Nanobody design against a DUF5615 domain-containing protein

The target is a DUF5615 domain-containing protein from a Pyrinomonadaceae bacterium.

Target sequence: MKKKILLDHCLDWRLERYLPGHKVVTALDMGWDKVKNGALLSLAEGESFEVFITADQNLQYQQNLSGRTISIIVLVTQRNVLASLIPLAPKVLLTLETIQPGELVEVSA

Starting nanobody, numbered sequentially along the chain: QVQLVESGGGLVQAGGSLRLSCAASGNLANFRRVGWYRQTPGSQRELVATIFGSDLSDAGNTNYVDSVKGRFTISGDNAKNTVYLQMSSLKPEDTAVYYCNLVDADENLPPPIQYWGQGTQVTVSS

Here is the predicted structure of the unmutated complex.
């Protein structure tokens, strides 16, 4: 059940410590920190990423995910800081077990 | 403060090879990612390659821009605090100033702190 996960560059990279059992790579690790939205998803699919994790709640209204192989998890918090992201990790881990290709799931406290 | 010193650039014939080095004044194990970028006059700095994670010798933790895949190899040597870019099958379009980039893992800020070298010129003649 190990997933290859791309973590959006706006999220604290240390979140990977709370996602055991998965390969977590950041957009910055890949040199993609200036690549936007649809182009980023296409790059991620080209490198066999299975899940993109972001805090951008508008992604679902701006991108057509039909036909995509990558799935999206949107983290919904009041503040985008590690302390606010950590409590979401158990739900993210559960979501990773069931999420389907091209699906977008919001995770909140 | 981290200082980066690039070396290994120069003039080379098309089809030739060069090995760029980037020596860091800090411990490379303290950085999340090391990258090589290049820039031609009038253009934005372009990604060439990255190597990331705690083991800079791990080829599974690299990424390359499509135009250099199969021709360039990024690698690191933690004991020497040095990152390399081995360039082979060089083409005139590879002519650029090449910059080494280190990304510090900042615990509290979303945009991580980045350090850049001075650049080294690579010129590929036809």
């Amino acid at each position: 059940m190990k997933k290859k996960i791309l973590l959006d560059h706006c999220l604290d990279w240390r979140l990977e410590r709370y996602l055991p059992g998965h390969k977590v790579v950041t957009a910055l690790d890949m040199g993609w920190d200036k690549v936007k939205n649809g182009a980023l998803l296409s790059l991620a699919e080209g490198e066999s990423f299975e899940v993109f994790i972001t805090a951008d709640q508008n992604l679902q209204y701006q991108q057509n995910l039909s036909g995509r192989t990558i799935s999206i998890i949107v983290l919904v918090t009041q503040r985008n800081v590690l302390a606010s992201l950590i409590p979401l990790a158990p739900k993210v881990l559960l979501t990773l077990e069931t999420i389907q290709p091209g699906e977008l799931v919001e995770v909140s406290a | 403060q981290v200082q980066l010193v690039e070396s290994g650039g120069g003039l080379v014939q098309a089809g030739g090879s060069l090995r760029l080095s980037c020596a860091a004044s800090g411990n490379l194990a303290n950085f999340r990612r090391v990258g090589w970028y290049r820039q031609t006059p009038g253009s934005q700095r372009e990604l060439v390659a990255t190597i990331f994670g705690s083991d800079l010798s791990d080829a599974g933790n690299t990424n390359y821009v499509d135009s250099v895949k199969g021709r360039f190899t990024i690698s690191g040597d933690n004991a020497k605090n040095t990152v390399y870019l081995q360039m082979s099958s060089l083409k005139p379009e590879d002519t650029a100033v090449y910059y080494c980039n280190l990304v510090d893992a900042d615990e509290n800020l979303p945009p991580p702190i980045q350090y850049w070298g001075q650049g080294t010129q690579v010129t590929v003649s036809s």

All structures and binding effects described here are computed predictions, not measurements.

Round 1. F52L changes a CDR2 phenylalanine that rests against the target's Val25, Asp29 and Met30. The variant is predicted to be a far worse binder than the current lead, the starting design, and is dropped. No reliable pose emerges for it. Leucine is still hydrophobic, so the likely problem is shape: it cannot cover this patch as a broad, flat ring does.

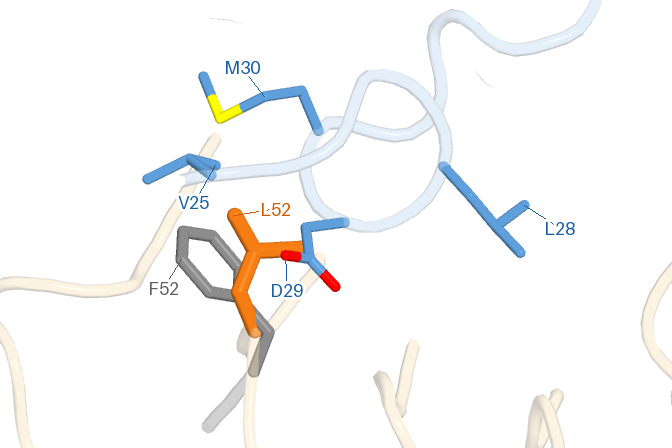
F52L on the earlier design's pose, near target Val25, Leu28, Asp29 and Met30, with the old side chain gray, the new one orange and target residues blue. These views use one predicted model apiece and draw its polar contacts as dashes; some don't hold up in repeat predictions, and the text doesn't count them.

Round 2. R32Y and R33K change neighboring CDR1 arginines. Arg32 lies against the target's Trp13 and Asp29 and forms salt bridges with Glu16 and Asp29, while Arg33 touches Asp29 and hydrogen-bonds to the Leu28 backbone. The pair is predicted to be strongly affinity-reducing and is set aside. The variant cannot be placed with confidence. Tyrosine gives up the positive charge and lysine has fewer hydrogen-bond donors than arginine, so either could be responsible.

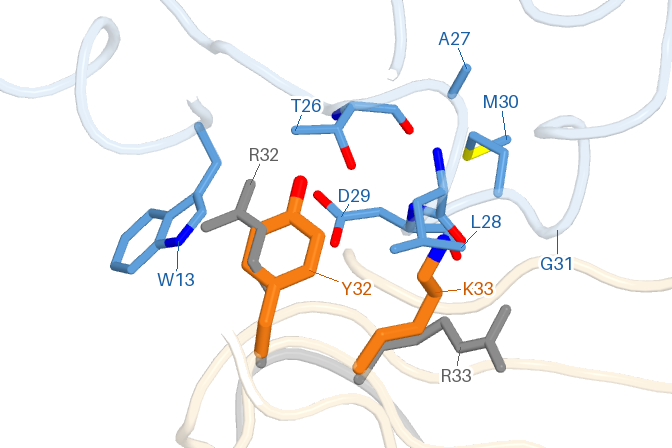
R32Y and R33K on the earlier design's pose, near target Trp13, Leu28 and Asp29.

Round 3. V103L and P111R both fall in CDR3, where Val103 contacts the target's Leu28 and Pro111 has no steady partner. Relative to the current lead, the pair is predicted to favor complex formation, and both mutations are carried forward. The pose shifts, with Leu103 still against Leu28 and Arg111 hydrogen-bonding to the target's Cys10 backbone. The binder's Arg33 gains a bond to the Asp29 backbone, Leu47 meets Met30, and Glu107 forms a salt bridge with Arg17. In exchange, its Arg32 leaves Trp13, and Thr50 and Asn61 lose their bonds to Asp29 and Lys23. A fuller hydrophobic contact and a new anchor for the loop are both plausible causes, and this round cannot separate them.

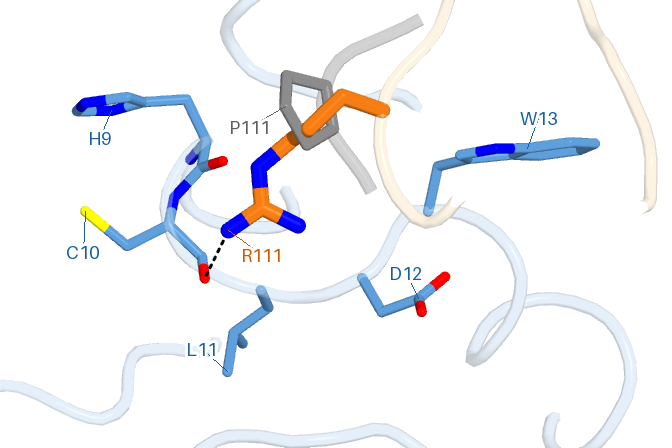
P111R, with the old binder laid onto the new pose, beside target His9, Cys10, Leu11, Asp12 and Trp13.

Round 4. D106W replaces a CDR3 aspartate that only grazes the target's Trp13. Swapped into the current lead, it leaves predicted binding about the same and is not kept. Tryptophan makes no more of Trp13 than aspartate does. Nearby contacts reshuffle, with the binder's Thr50 and Asn63 engaging the target's Asp29 and Met30 as Arg32, Arg33 and Leu47 give up contacts there. Position 106 probably points away from the target, leaving a large ring nothing to bury itself against.

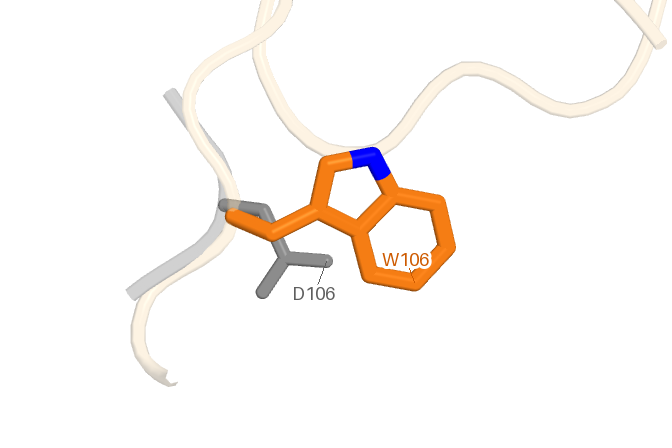
D106W, with no target residue close enough to be drawn.

Round 5. P112A removes a CDR3 proline that sits against the target's Trp13 and Leu28. Predicted binding falls sharply against the current lead, so the proline stays. Alanine hardly reaches either residue, and the binder also loses the bond from Arg33 to the Asp29 backbone and the contact between Leu47 and Gly31. The proline ring probably does two jobs, supplying nonpolar surface and stiffening the loop, and a methyl group replaces neither.

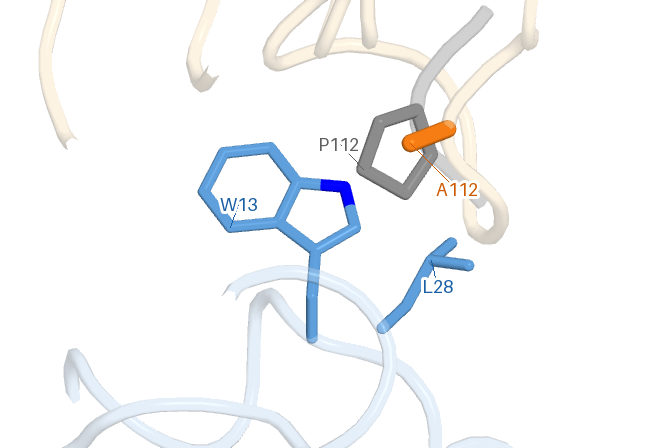
P112A beside target Trp13 and Leu28.

Round 6. R32I alters the CDR1 arginine that, in the current lead, touches the target's Asp29 and forms salt bridges with it and Glu16. In silico, the mutation should lower affinity greatly, and it is discarded. No dependable complex is found. A short, branched hydrocarbon cannot pair with carboxylates, which suggests that this acidic spot needs arginine's charge and reach. The mutation at position 32 could therefore be enough to explain round 2.

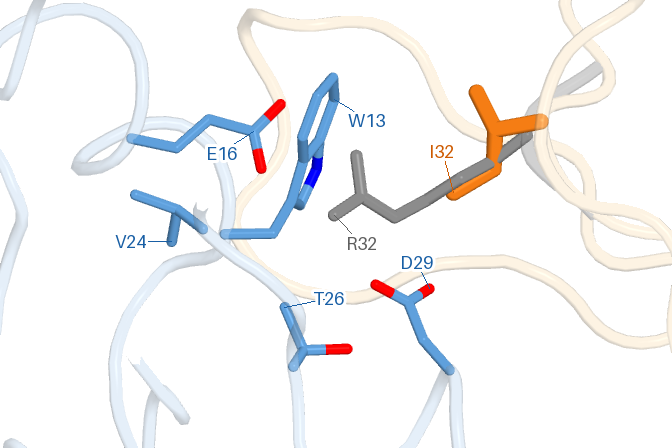
R32I on the earlier design's pose, near target Trp13, Glu16, Thr26 and Asp29.

Round 7. L103S puts serine in place of the CDR3 leucine that leans on the target's Leu28. The variant looks like a much weaker binder than the current lead in the prediction, and it is not adopted. Its placement on the target is uncertain. Serine is small and polar, so it probably leaves Leu28 without the hydrophobic cover that valine or leucine provides.

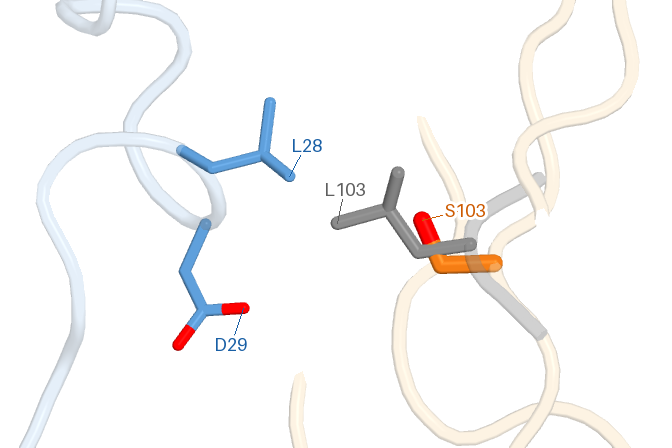
L103S on the earlier design's pose, near target Leu28 and Asp29.

Round 8. L103D changes the same binder leucine, the partner of the target's Leu28, to aspartate. The prediction classes it as strongly affinity-reducing, and Leu103 remains. The pose moves, and Asp103 lies against the target's Trp13 instead. The binder's Arg32 and Arg33 pick up contacts with Trp13 and Leu28 but each loses one with Asp29, and Phe52 comes off Met30. Aspartate resembles leucine in outline, so with the serine result this points to a need for nonpolar character. A negative charge near the target's Asp29 may add to the cost.

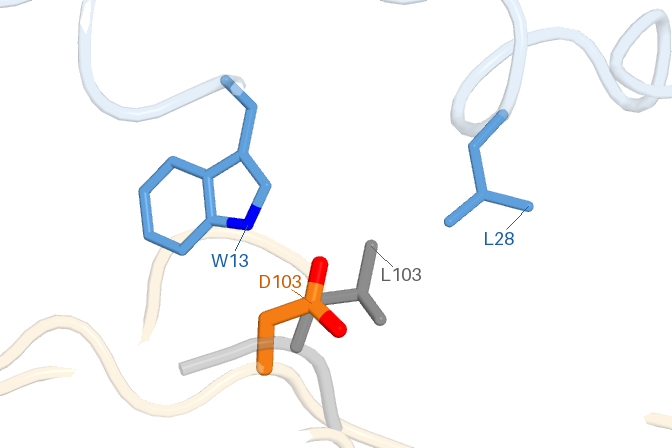
L103D, with the old binder laid onto the new pose, beside target Trp13 and Leu28.

Round 9. R111L replaces the CDR3 arginine that hydrogen-bonds to the target's Cys10 backbone. Relative to the current lead, predicted complex formation is essentially unaffected, and the arginine is retained. Leu111 only brushes the target's His9, Cys10, Leu11 and Trp13. The binder's Asn63 gains contacts with Met30 and Trp32, while Arg33 loses its bond to the Asp29 backbone and Leu47 leaves Met30. The Cys10 bond thus seems dispensable, which hints that the gain in round 3 comes from Leu103 or from removing Pro111.

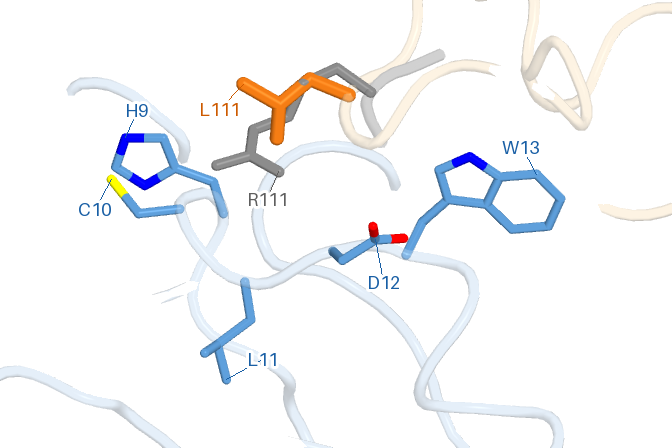
R111L beside target His9, Cys10, Leu11, Asp12 and Trp13.

Round 10. D104G removes the side chain of a CDR3 aspartate with no lasting target contact. Swapped into the current lead, it boosts predicted binding and is carried forward. Gly104 does not touch the target either. The binder's Arg32 returns to Trp13 and Glu107 settles against Arg17, while Ala105 eases off Trp13 and Arg32 and Arg33 lose some packing with Asp29. The effect appears indirect: glycine may let the loop adopt a better-fitting shape, or shedding a negative charge may help near an acidic surface.

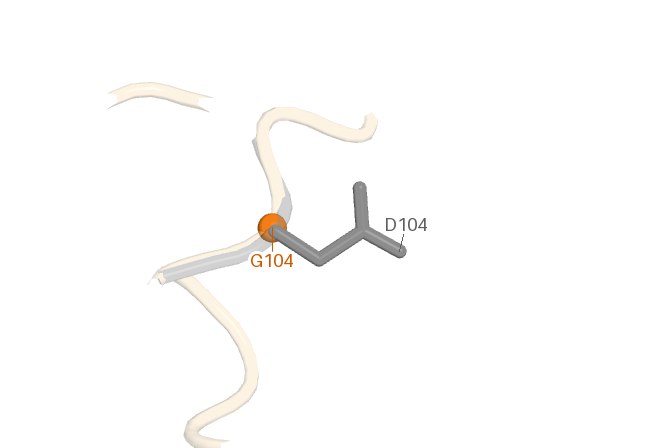
D104G, with no target residue near enough to be shown.

Round 11. R32V changes the CDR1 arginine that now lies against the target's Trp13 while pairing with Glu16 and Asp29. Predicted binding is far down on the current lead, and the mutation is left behind. The modelling settles on no convincing pose. As with isoleucine, the likely reason is that a short, uncharged side chain leaves both acidic residues without their partner.

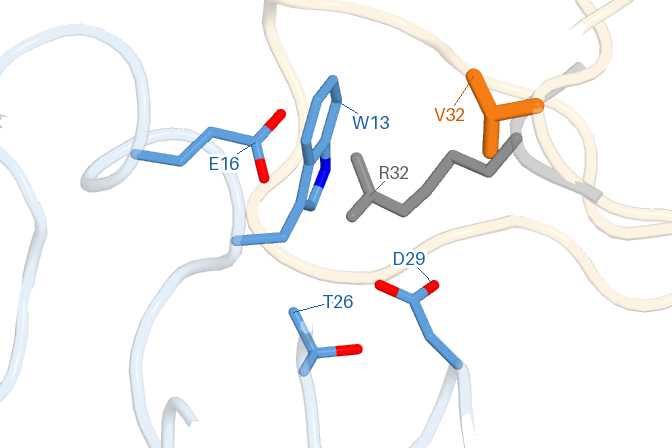
R32V on the earlier design's pose, near target Trp13, Glu16, Thr26 and Asp29.

Round 12. L109M changes a CDR3 leucine whose backbone hydrogen-bonds to the target's Trp13 and Arg14. In silico, it should lower affinity, so the current lead stands. Met109 keeps those bonds, but the binder's Arg111 loses one to the target's His9 backbone. That is a thin explanation given round 9. Branched leucine may simply hold this stretch of loop in shape better than flexible methionine.

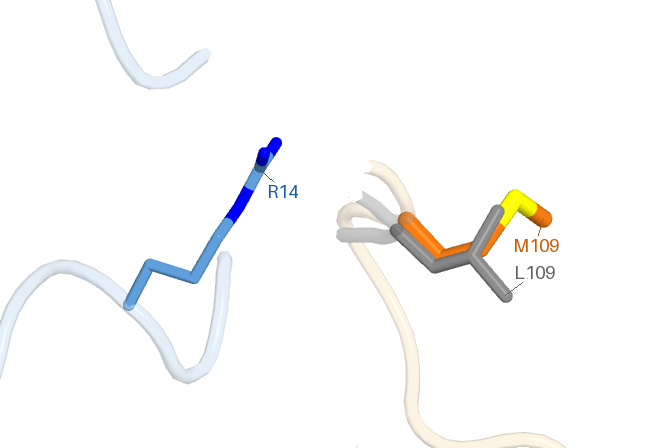
L109M beside target Arg14.

Round 13. D58T and L109G combine a mutation at CDR2 Asp58, which has no steady target contact, with one at Leu109, whose backbone bonds to the target's Trp13 and Arg14. The variant is modelled as a far poorer binder than the current lead, and neither mutation is kept. Thr58 stays clear of the target, and Gly109 preserves the backbone bonds. The binder's Leu47 and Glu107 lose their packing against Gly31 and Arg17, although Lys69 gains a salt bridge with the target's Glu47 and Ala105 meets Trp13. Glycine may make the loop too loose, but D58T could also contribute.

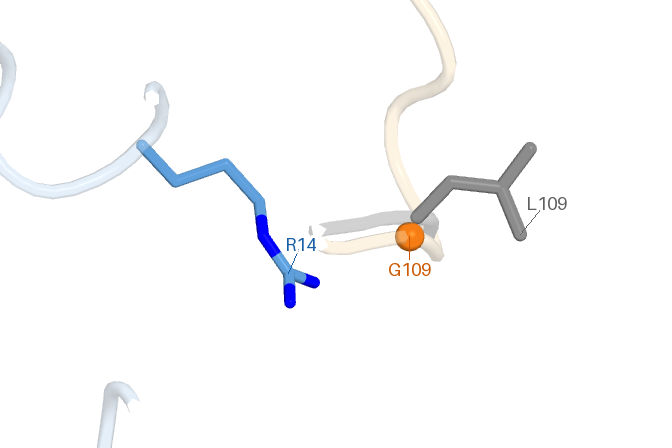
L109G beside target Arg14.

Round 14. A105P places proline in CDR3 where alanine only skims the target's Trp13. The mutation is predicted to be affinity-reducing and is not taken up. Pro105 does sit more firmly against Trp13, but the binder's Arg32 trades its packing there for packing against Asp29. Proline may crowd the arginine or restrict the backbone next to Gly104, so a closer local contact need not improve the whole interface.

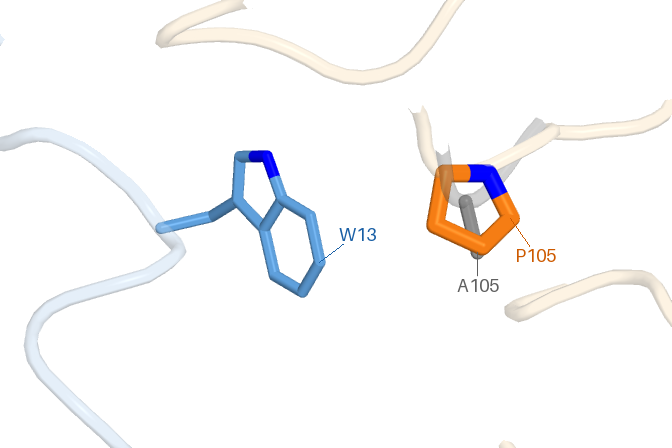
A105P beside target Trp13.

Round 15. L56I and L109G change CDR2 Leu56, which makes no regular target contact, and Leu109, with its backbone bonds to the target's Trp13 and Arg14. Relative to the current lead, the pair is predicted to strongly disfavor complex formation, and it is dropped. Ile56 finds no partner and the bonds at position 109 persist. The binder's Glu107 again loses its packing against Arg17, while Arg33 gains contact with Asp29 and Lys69 pairs with the target's Glu47. Suspicion falls on the glycine shared with round 13, though it is not tested alone.

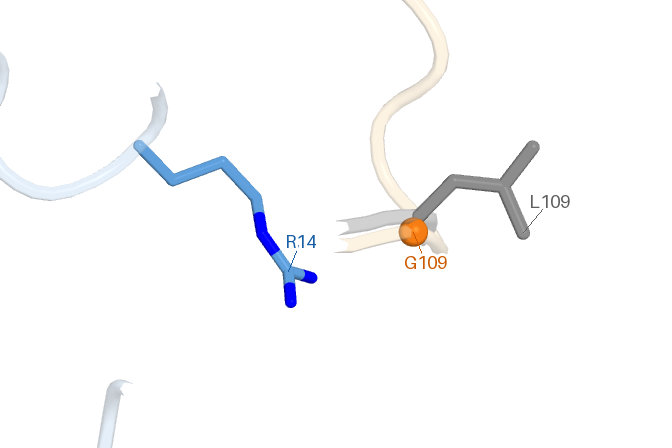
L109G next to target Arg14.

Round 16. S54G and L109G pair a mutation at Ser54, another CDR2 residue without a steady partner, with the same change to the leucine bonded through its backbone to the target's Trp13 and Arg14. Swapped into the current lead, they impair predicted binding, less severely than the other L109G pairs, and are not kept. Gly54 makes no stable contact, and Gly109 holds its bonds. The binder's Phe52 and Asn61 reach Val25 and Lys23, Arg33 trades its Asp29 backbone bond for packing, and Leu47 leaves Met30. The recurring loss suggests that the Leu109 side chain matters in a way its contacts do not reveal.

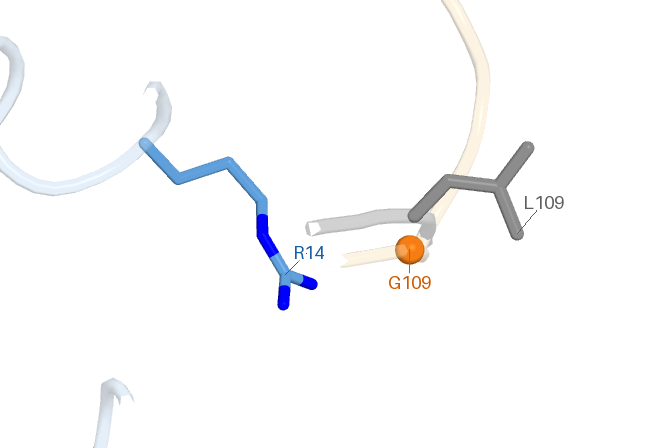
L109G with target Arg14 alongside.

Round 17. R33F and F52P change CDR1 Arg33, which hydrogen-bonds to the backbone of the target's Leu28 and Asp29, and CDR2 Phe52, which covers Asp29 and Met30. Predicted binding drops steeply against the current lead, and both original residues stay. No trustworthy pose results. Phenylalanine's side chain cannot donate those bonds, while proline removes the aromatic ring and may distort CDR2, so the blame cannot be divided.

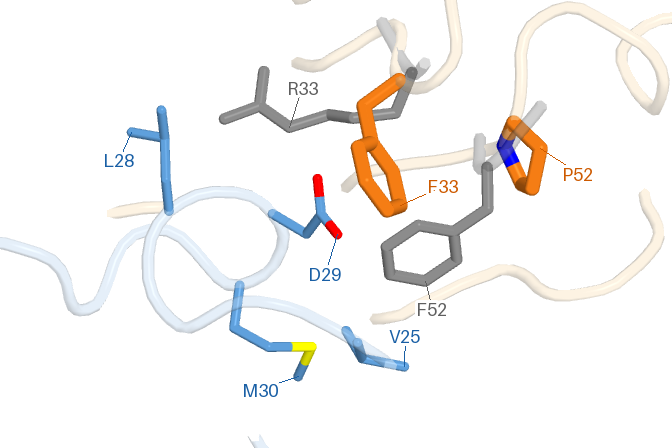
R33F and F52P on the earlier design's pose, near target Val25, Leu28, Asp29 and Met30.

Round 18. R33N and P110N replace Arg33, with its bonds to the target's Leu28 and Asp29 backbone, and CDR3 Pro110, which rests on Asp12 and shares a backbone-to-backbone hydrogen bond with Trp13. In silico, the pair should lower affinity markedly, and it is discarded. In a shifted pose, Asn33 bonds to Asp29 and Asn110 to Arg14. Other hydrogen bonds appear too, but the binder's Phe52 leaves Met30, and Glu107 loses its backbone bond to Arg14 and its packing against Arg17. The new polar contacts apparently cannot make up for arginine's reach, proline's rigidity, or both.

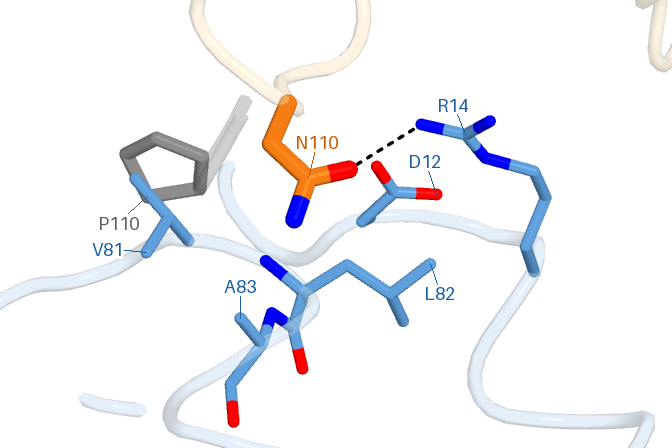
P110N, with the old binder laid onto the new pose, near target Asp12, Arg14, Val81, Leu82 and Ala83.

Round 19. L109M and R111L change Leu109, whose backbone bonds to the target's Trp13 and Arg14, and Arg111, which now lies against Cys10 and bonds to the His9 and Cys10 backbone. The variant is predicted to be a worse binder than the current lead and is not adopted. Met109 keeps only the Trp13 bond, Leu111 makes glancing contact with His9, Leu11 and Trp13, and the binder's Glu107 no longer rests against Arg17. Since L109M is unfavorable alone and R111L is neutral in an earlier lead, methionine is the likelier cause.

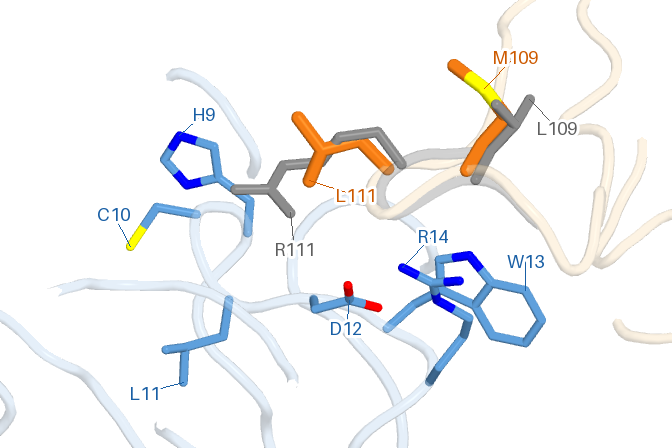
L109M and R111L beside target His9, Cys10, Leu11, Asp12, Trp13 and Arg14.

The best design is the lead from round 10, carrying V103L, D104G and P111R. It is predicted to bind far better than the start, with moderate confidence in the modelled interface.

Final sequence: QVQLVESGGGLVQAGGSLRLSCAASGNLANFRRVGWYRQTPGSQRELVATIFGSDLSDAGNTNYVDSVKGRFTISGDNAKNTVYLQMSSLKPEDTAVYYCNLLGADENLPRPIQYWGQGTQVTVSS

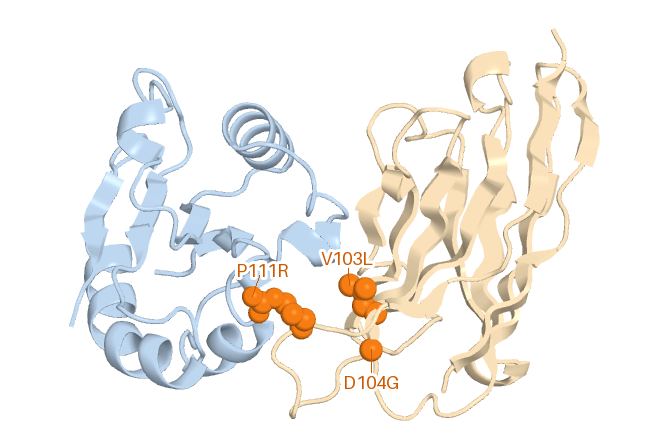
The whole final complex, with the target pale blue, the binder pale orange and the side chains that differ from the start as orange spheres.

The predictions favor a binder that combines positive charge with close nonpolar packing around the target's Trp13, Leu28 and Asp29. Arginine at binder position 32 serves the acidic Glu16 and Asp29, and an aromatic ring at 52 covers Asp29 and Met30. Leucine at 103 and proline at 112 cover Leu28, with the proline also meeting Trp13. Arg33, which bonds to the target's Leu28 and Asp29 backbone, also looks worth keeping, although it is only changed alongside other residues.

In the rest of CDR3, the predictions favor preserving the backbone bonds from Glu107, Leu109 and Pro110 to the target's Trp13 and Arg14, along with the salt bridge from Glu107 to Arg17. Leucine is preferred at 109 and glycine at 104, probably for their effects on loop shape, while 106 and 111 tolerate the substitutions tried in the improved lead. The changes to avoid are uncharged residues at 32, loss of the ring at 52 or 112, polar or acidic residues at 103, proline at 105, and methionine or probably glycine at 109.